Substitutions in a nanobody directed at a Synechococcus ATP-binding protein

The surface covered by the nanobody comprised the end of a helix and the loop after it, neighbouring strands with a connecting turn, and a stretch near the C terminus. It belonged to an ATP-binding protein from an unclassified Synechococcus, possibly a single domain of the full protein. All structures and binding changes described here were computed rather than measured.

Target sequence: MRDSIGGKELGSIEAPASMDQWDHFIDFATEHIHRVIADESRAYKLKLAYEELISNIIRAANANKSVADKDAKLAVSLMLRNEDGEPWLVLRTSDTGIQFNPNFNQGPPFDTNQPVHERKIGGLGIFLIEQSVDKVSYDWINGNNVYELCMACNPEVVKQP

Starting nanobody sequence: DVQLVESGGGVVQPGGSLRLSCVASGYSISKLYMGWYRQAPGKEREKVAHILAYDFTSYADSAKGRFTISRDESKNTVYLQMNSLRPEDTAAYYCRAVRLRTNVAYWGQGTLVTVSS

Predicted structure:
Amino acid sequence: MRDSIGGKELGSIEAPASMDQWDHFIDFATEHIHRVIADESRAYKLKLAYEELISNIIRAANANKSVADKDAKLAVSLMLRNEDGEPWLVLRTSDTGIQFNPNFNQGPPFDTNQPVHERKIGGLGIFLIEQSVDKVSYDWINGNNVYELCMACNPEVVKQP
Amino acid sequence: DVQLVESGGGVVQPGGSLRLSCVASGYSISKLYMGWYRQAPGKEREKVAHILAYDFTSYADSAKGRFTISRDESKNTVYLQMNSLRPEDTAAYYCRAVRLRTNVAYWGQGTLVTVSS
Repeated sequence: MRDSIGGKELGSIEAPASMDQWDHFIDFATEHIHRVIADESRAYKLKLAYEELISNIIRAANANKSVADKDAKLAVSLMLRNEDGEPWLVLRTSDTGIQFNPNFNQGPPFDTNQPVHERKIGGLGIFLIEQSVDKVSYDWINGNNVYELCMACNPEVVKQP
Repeated sequence: DVQLVESGGGVVQPGGSLRLSCVASGYSISKLYMGWYRQAPGKEREKVAHILAYDFTSYADSAKGRFTISRDESKNTVYLQMNSLRPEDTAAYYCRAVRLRTNVAYWGQGTLVTVSS
């Protein structure tokens, strides 16, 4: 029985924060998600939130490459953790890019001073991540952006008649 | 369809041990979220323990340190080892399986555990 605060690590990957690593990042997580999240719809939502998050991190890492050698790194880990006797899947990312706090849990953006299409694109992506998972958080730790997406593995039981 | 058959229940004195077994058929337990629940007379059914992929386990507070859930994929069987049994552990114990990717739940018929002096 594992009962540590760190939980059980299922796997991890680290690679440059670039689109040419996309399949590696996505394939890494997909297998683990489907093995522990019982509900297919919830597993798909977590996968989409993860894809959106990775896409945002990669875009941010590459946005200001006026200098030839930018090599931000992206690390992703998945772990299982017990909370109140229930198993949770925790997907954690850590990247060395420019600090960016998405201000999770603030509700949809409503800054009317920005063009609508810019507000909707940026704010909609963050909002969709928030709506797709059970918990989400951001921290700045040791020079890295650290994001966590958390999903209860089996939050609901449907009794079969 | 998944079918679950529990066994191993019985009458035991306080401080004793029992090992429950749940044999699954119709589907591999490697693709099931498995657990044990119990229901004492007049009470709601409550979680005891779960086991999922990677042999990751979780326990209700009442079971921690005394009960151990495990599985044997070659026998398509999930176990609950119950040690240091107490009268309040008296209940019908049910095996539950949830089919991954569909969230469809199945229950066994239950096995009775009685802990009395």

Residues were numbered sequentially along each chain, without an antibody numbering scheme, and all substitutions were in the binder. Each mutant was built from and compared with the reference, the best design up to that point, which was initially the starting nanobody.

The first mutant combined Y to N at position 54 with Y to E at position 59, both in CDR2. Its predicted affinity came out far behind that of the reference. Binder Y54 had lain against target L10, H32, R35 and V36, hydrogen bonding to H32 and, through its backbone, to K8, whereas Y59 only grazed target G85. The mutant could not be placed reliably, but the small, polar asparagine seemed a poor replacement for so well surrounded a ring.

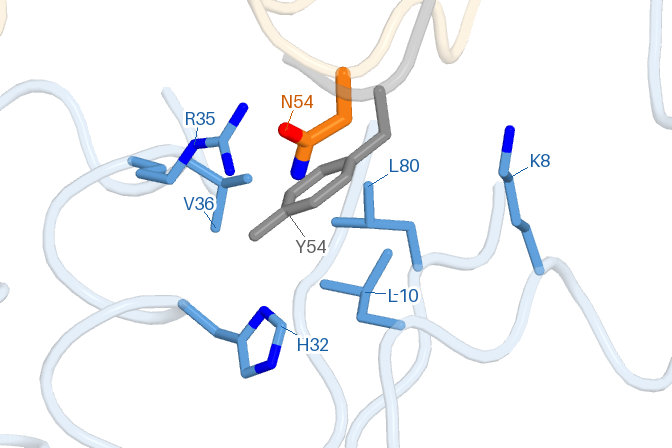
Y to N at position 54, overlaid on the earlier pose near target K8, L10, H32, R35 and V36, with the old side chain gray, the new one orange and target residues blue. In every panel, a dashed line is a polar contact in that particular model; the description keeps to bonds found in a majority of the models.

If Y to F at position 54, T to I at position 57 and S to T at position 58 were made together, binding would probably be severely compromised. Phenylalanine kept the ring but lacked the hydroxyl that could bond to target H32. Binder T57 had formed a backbone hydrogen bond with target N82, and S58 had bonded to the backbone of target G85. Without a dependable pose, the loss could not be assigned among these CDR2 substitutions.

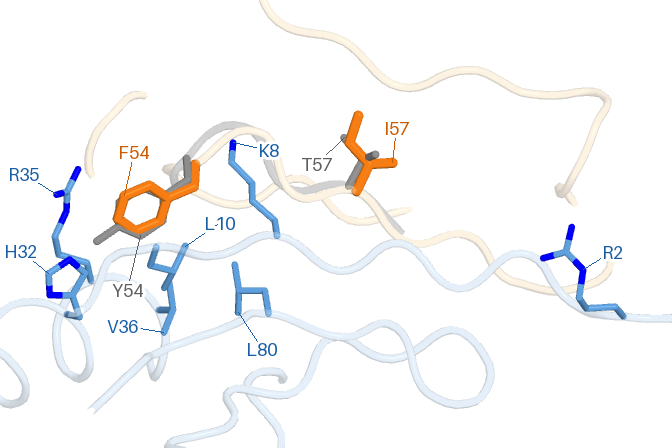
Y to F at position 54 and T to I at position 57, with target K8, L10, H32, R35 and V36.

Under A to N at position 53, R to N at position 101 and V to F at position 104, the interface was expected to become much weaker. In CDR2, A53 had rested on target R35. In CDR3, R101 had hydrogen bonded to target H34 and the A38 backbone and formed a salt bridge with E40, while V104 had no lasting contact. The new arrangement was uncertain, although asparagine could not have kept the salt bridge and may have crowded R35 from position 53.

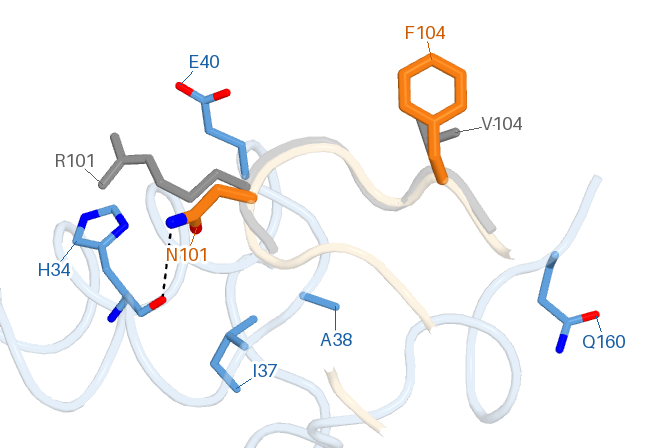
R to N at position 101 and V to F at position 104, with target H34, I37, A38 and E40.

With Y to G at position 54 and F to P at position 56, the binder likely ranked far below the reference. Binder F56 had packed against target K8, L80, R81, N82 and P87, so the pair removed both aromatic anchors of CDR2. No trustworthy complex emerged. Glycine and proline may also have altered the shape of the loop.

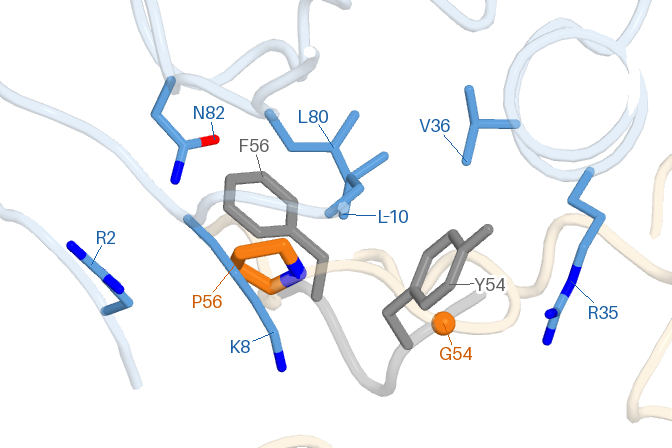
Y to G at position 54 and F to P at position 56, overlaid on the earlier pose near target K8, L10, R35, V36, L80 and N82.

The mutant carrying Y to I at position 33 and R to G at position 101 was predicted to be a better binder than the reference. In CDR1, Y33 had touched target P87, C153 and N154, of which isoleucine retained only C153. Glycine gave up the arginine's contacts with target H34 and E40 but kept the backbone hydrogen bond to A38. Binder H50 now bonded to the target G85 backbone and packed on P87. Framework K47 exchanged its bonds to target G85 and E86 for packing on G85, and T57 lost its bond to N82. The smaller side chains may have let the binder settle differently, although the contacts did not clearly explain the gain. Both substitutions were carried forward in the new reference.

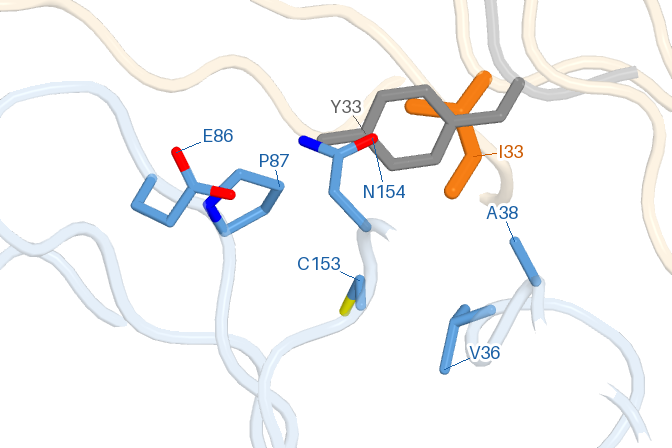
Y to I at position 33, with target V36, A38, E86, P87, C153 and N154.

For L to Y at position 100 with G to E at position 101, the computed affinity fell far behind that of this reference. Binder L100 had packed on target R35 and A38. Tyrosine extended over target R35 to A38 and added hydrogen bonds to the R35 and D39 backbones, but glutamate lost the backbone bond to A38 and only brushed A38 and E40. Binder I33 also left target C153. The added contacts did not compensate, perhaps because an acid now lay beside target E40.

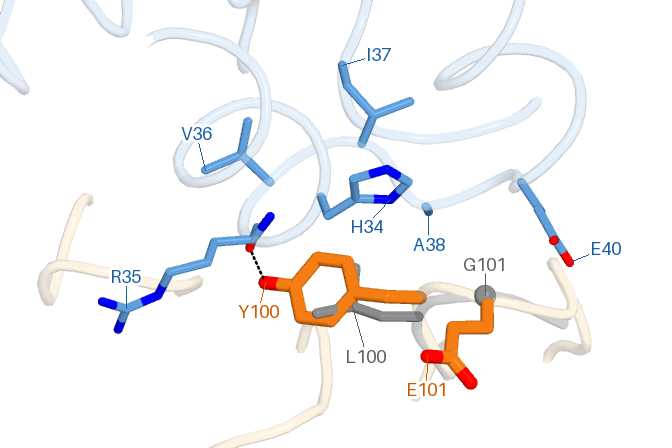
L to Y at position 100 and G to E at position 101, with target R35, V36, I37, A38 and E40.

Introducing I to V at position 33, L to R at position 52 and G to L at position 101 would probably impair binding greatly. Binder L52, in CDR2, had occupied a largely nonpolar patch formed by target V36, P87 and C153, with I33 also on C153. The model found no convincing pose. A long, charged arginine plausibly suited this patch poorly, though shortening I33 or enlarging G101 could have contributed.

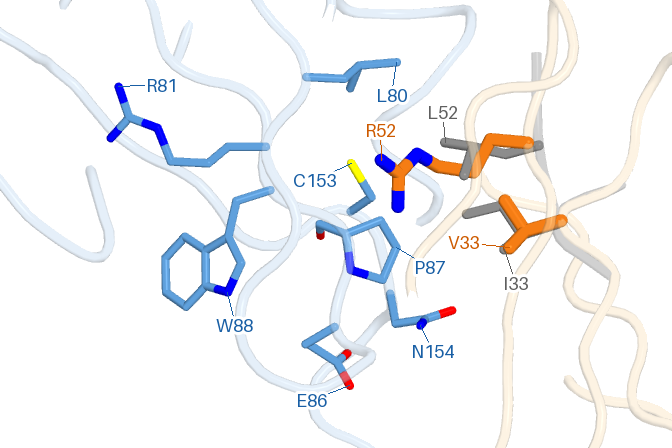
L to R at position 52 and I to V at position 33, overlaid on the earlier pose near target L80, E86, P87, C153 and N154.

Under L to E at position 100, G to T at position 101 and N to Y at position 103, a much weaker interface was predicted. These CDR3 positions had followed the target helix into its loop, with L100 on R35 and A38, G101 bonded to A38, and N103 against D39 and P155. The resulting geometry was unresolved. Glutamate put charge where leucine had supplied nonpolar packing, and the other two substitutions added bulk that may not have fitted.

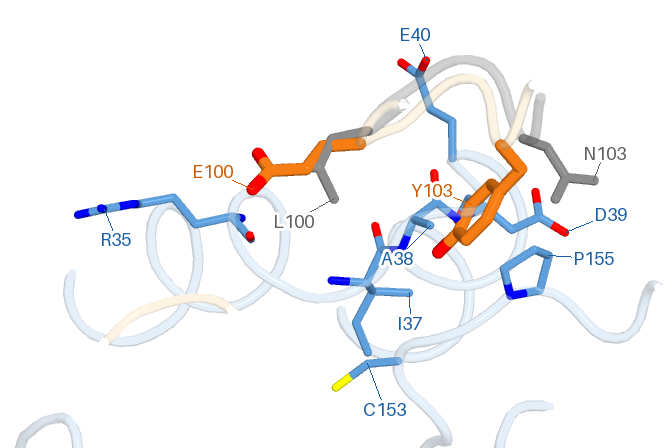
L to E at position 100 and N to Y at position 103, overlaid on the earlier pose near target R35, A38, D39, E40 and P155.

With R to W at position 96 and N to K at position 103, the binder was expected to rank far beneath the reference. Binder R96, at the base of CDR3, had hydrogen bonded to target N154. Lysine might have seemed a natural partner for target D39, yet no reliable placement was obtained. Either its length or the bulk of tryptophan could have obstructed the approach to the target's C-terminal stretch.

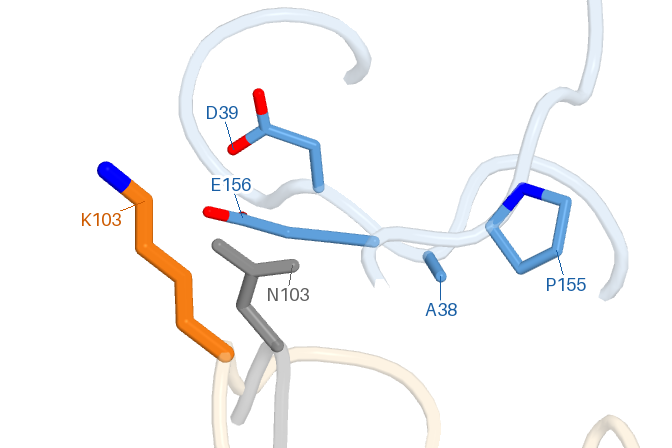
N to K at position 103, with target A38, D39, P155 and E156.

The combination of S to K at position 58, R to Y at position 96 and G to K at position 101 gave a far worse predicted binder than the reference. Binder S58 had fitted against target N82 and G85, bonding to the latter's backbone, while R96 and G101 had bonded to target N154 and A38. The binding mode was left in doubt. Two long lysines had replaced small residues close to the target backbone, where acidic neighbours may not have made up for crowding.

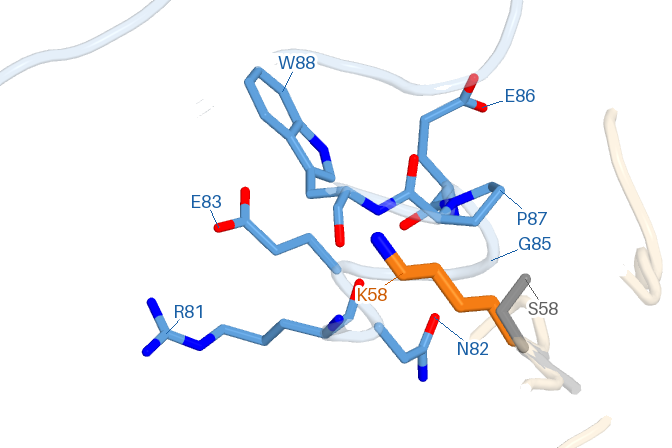
S to K at position 58, overlaid on the earlier pose near target N82, E83, G85, E86 and P87.

The modelled affinity for S to L at position 58, Y to N at position 59 and T to I at position 102 came out far below that of the reference. Leucine packed on target N82, E86 and P87 but lost the serine's hydrogen bond to G85. In this reference, binder Y59 had made backbone bonds to target N82 and G85, and asparagine held no stable contact. Position 102 barely reached target A38 with either residue. The binder shifted, pulling I33 from target C153 and K47 from G85 and E86, which suggested that extra packing could not replace the hydrogen bonds along this turn.

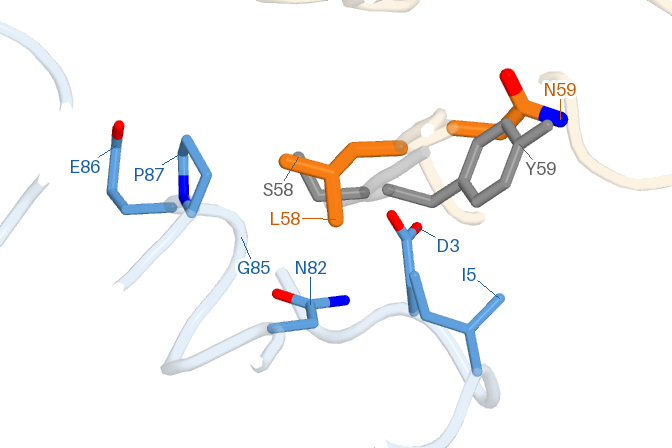
S to L at position 58 and Y to N at position 59, with target N82, G85, E86 and P87.

Were Y to D at position 54, F to Y at position 56 and S to M at position 58 introduced, binding would probably suffer badly. Aspartate removed the ring lying on target L10 and V36, tyrosine added a hydroxyl to the ring that had packed on target L80 and P87, and methionine lacked the hydroxyl that had bonded to target G85. No credible pose was available to separate these effects.

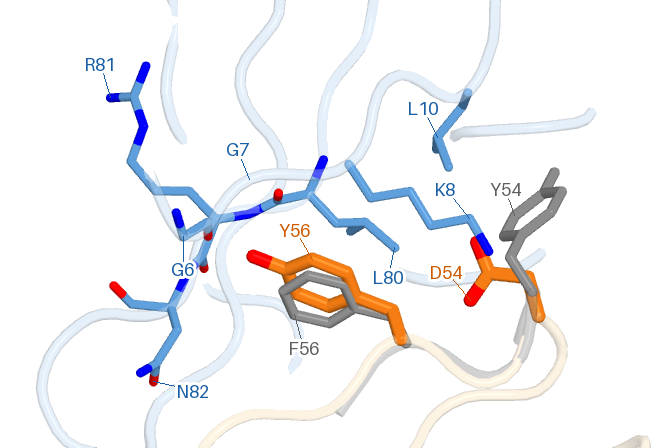
Y to D at position 54 and F to Y at position 56, overlaid on the earlier pose near target K8, L10, L80, R81 and N82.

Under S to T at position 58, R to K at position 99 and N to A at position 103, the interface was predicted to become stronger. Threonine kept the hydrogen bond to the target G85 backbone and extended the packing from N82 and G85 to E86 and P87. Alanine retained target D39 and P155 and added A38, whereas position 99 remained only marginally in touch with A38. Binder K47 regained its salt bridge with target E86 and bonded to the D84 backbone, although Y59 and D61 lost their backbone bonds to this turn. A closer fit at positions 58 and 103 was a plausible explanation, but neither was tested alone. The result also suggested that threonine had not by itself caused the second mutant's predicted loss. All three substitutions entered the new reference.

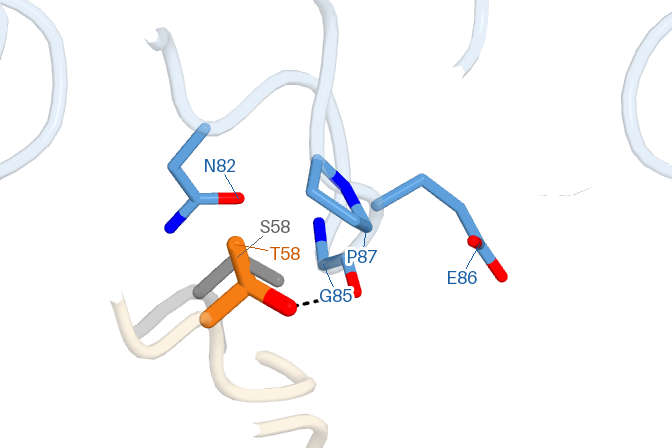
S to T at position 58, with target N82, G85, E86 and P87.

With Y to K at position 54 and G to P at position 101, the binder probably ranked far lower than the updated reference. Binder Y54 had still been packed among target K8, L10, H32, R35 and V36, and G101 now made backbone bonds with both A38 and E40. The complex could not be modelled with assurance. Lysine would have brought positive charge near target K8 and R35, while proline lacked a backbone amide hydrogen to donate.

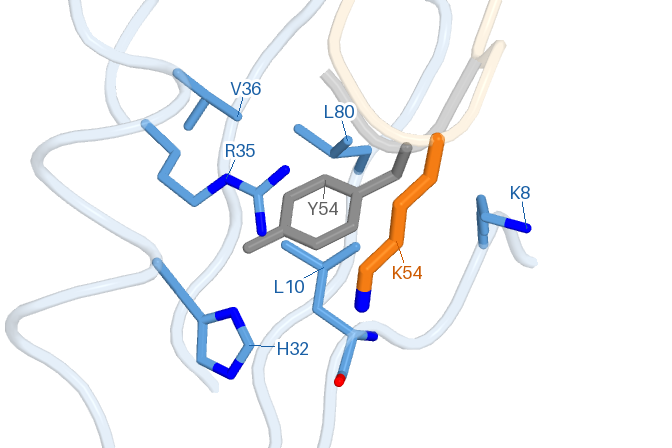
Y to K at position 54, overlaid on the earlier pose near target K8, L10, H32, R35 and V36.

The mutant with V to E at position 104 and A to I at position 105 was computed to bind far worse than the reference. Neither CDR3 position held a persistent target contact before or after. Nevertheless, the pose moved, separating binder I33 from target C153 and K47 from D84 and E86. Direct contacts at the substituted sites did not explain this, and an effect on CDR3 conformation was one possibility.

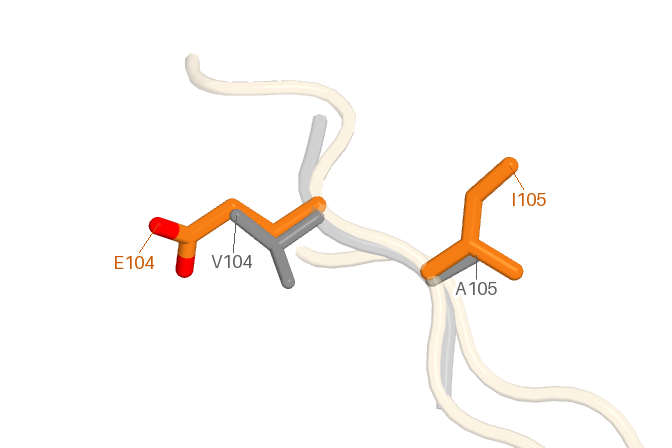
V to E at position 104 and A to I at position 105, with the old binder overlaid on the new pose and no target residue near enough to draw.

For R to A at position 96 with L to M at position 100, predicted affinity came out about even with the reference. Alanine abandoned the salt bridge that R96 had by then formed with target E156. Methionine kept target V36 and A38 and exchanged R35 for I37. Binder I33 and W107 gained packing on target N154 and V158, respectively, while binder D61 approached the like-charged target D84. The salt bridge thus appeared dispensable or compensated, and the reference was retained.

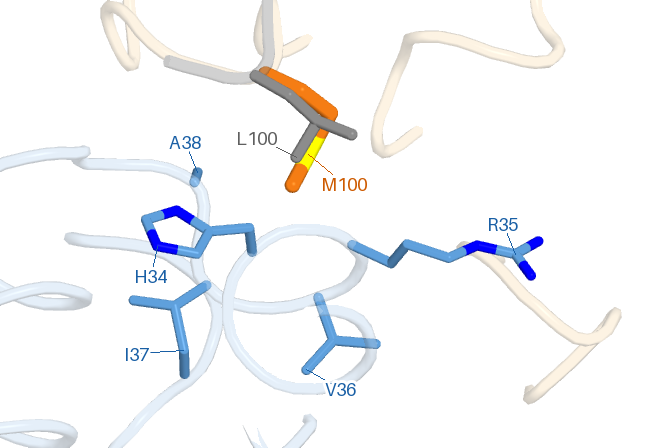
L to M at position 100, with target R35, V36, I37 and A38.

If F to Q at position 56 and L to H at position 100 were made, binding would likely be heavily compromised. Binder F56 had covered target K8, L80, R81 and P87, and L100 had covered R35, V36 and A38. No well-defined pose resulted. Both substitutions put polar groups at sites of nonpolar packing, which probably weakened the hold of CDR2, CDR3 or both.

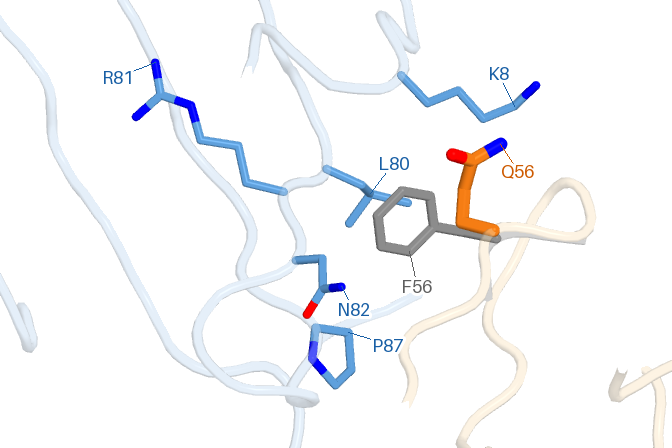
F to Q at position 56, overlaid on the earlier pose near target K8, L80, R81, N82 and P87.

The best design overall was therefore the thirteenth mutant, which differed from the starting nanobody by I33, T58, K99, G101 and A103. It was predicted to bind far better than the start, and its interface was modelled with confidence.

Final nanobody sequence: DVQLVESGGGVVQPGGSLRLSCVASGYSISKLIMGWYRQAPGKEREKVAHILAYDFTTYADSAKGRFTISRDESKNTVYLQMNSLRPEDTAAYYCRAVKLGTAVAYWGQGTLVTVSS

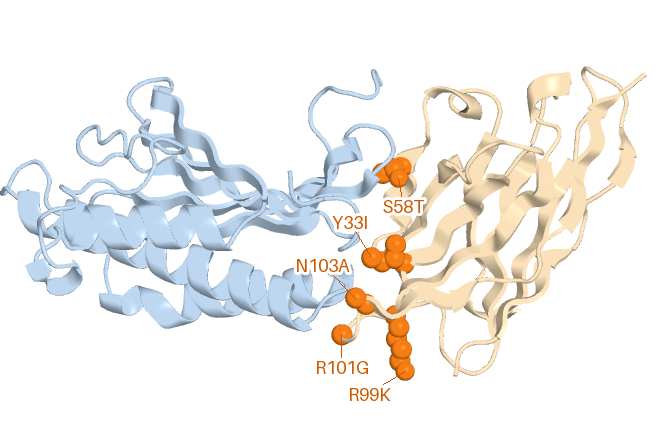
The final complex, with the target pale blue, the binder pale orange and side chains that differ from the start as orange spheres.

Because substitutions were always combined, the preferences at individual positions remained inferences. The predictions favored two aromatic anchors in CDR2, with Y54 against target L10, H32, R35 and V36, and F56 against target K8, L80, R81 and P87. They also favored nonpolar side chains at binder positions 33 and 52 around target C153, and leucine or methionine at position 100 beside V36 and A38. The target turn from N82 to P87 was best served by a small hydroxyl-bearing residue at position 58, supported by binder K47 and H50. Near target A38 to E40, the favored design had glycine at position 101 for backbone bonding and alanine at position 103. The changes to avoid, on these predictions, were replacing either aromatic anchor, putting charge at the nonpolar sites, placing long side chains at positions 58 and 103 or aromatic ones at position 96, and altering positions 104 and 105 on the assumption that residues without contacts were free to vary.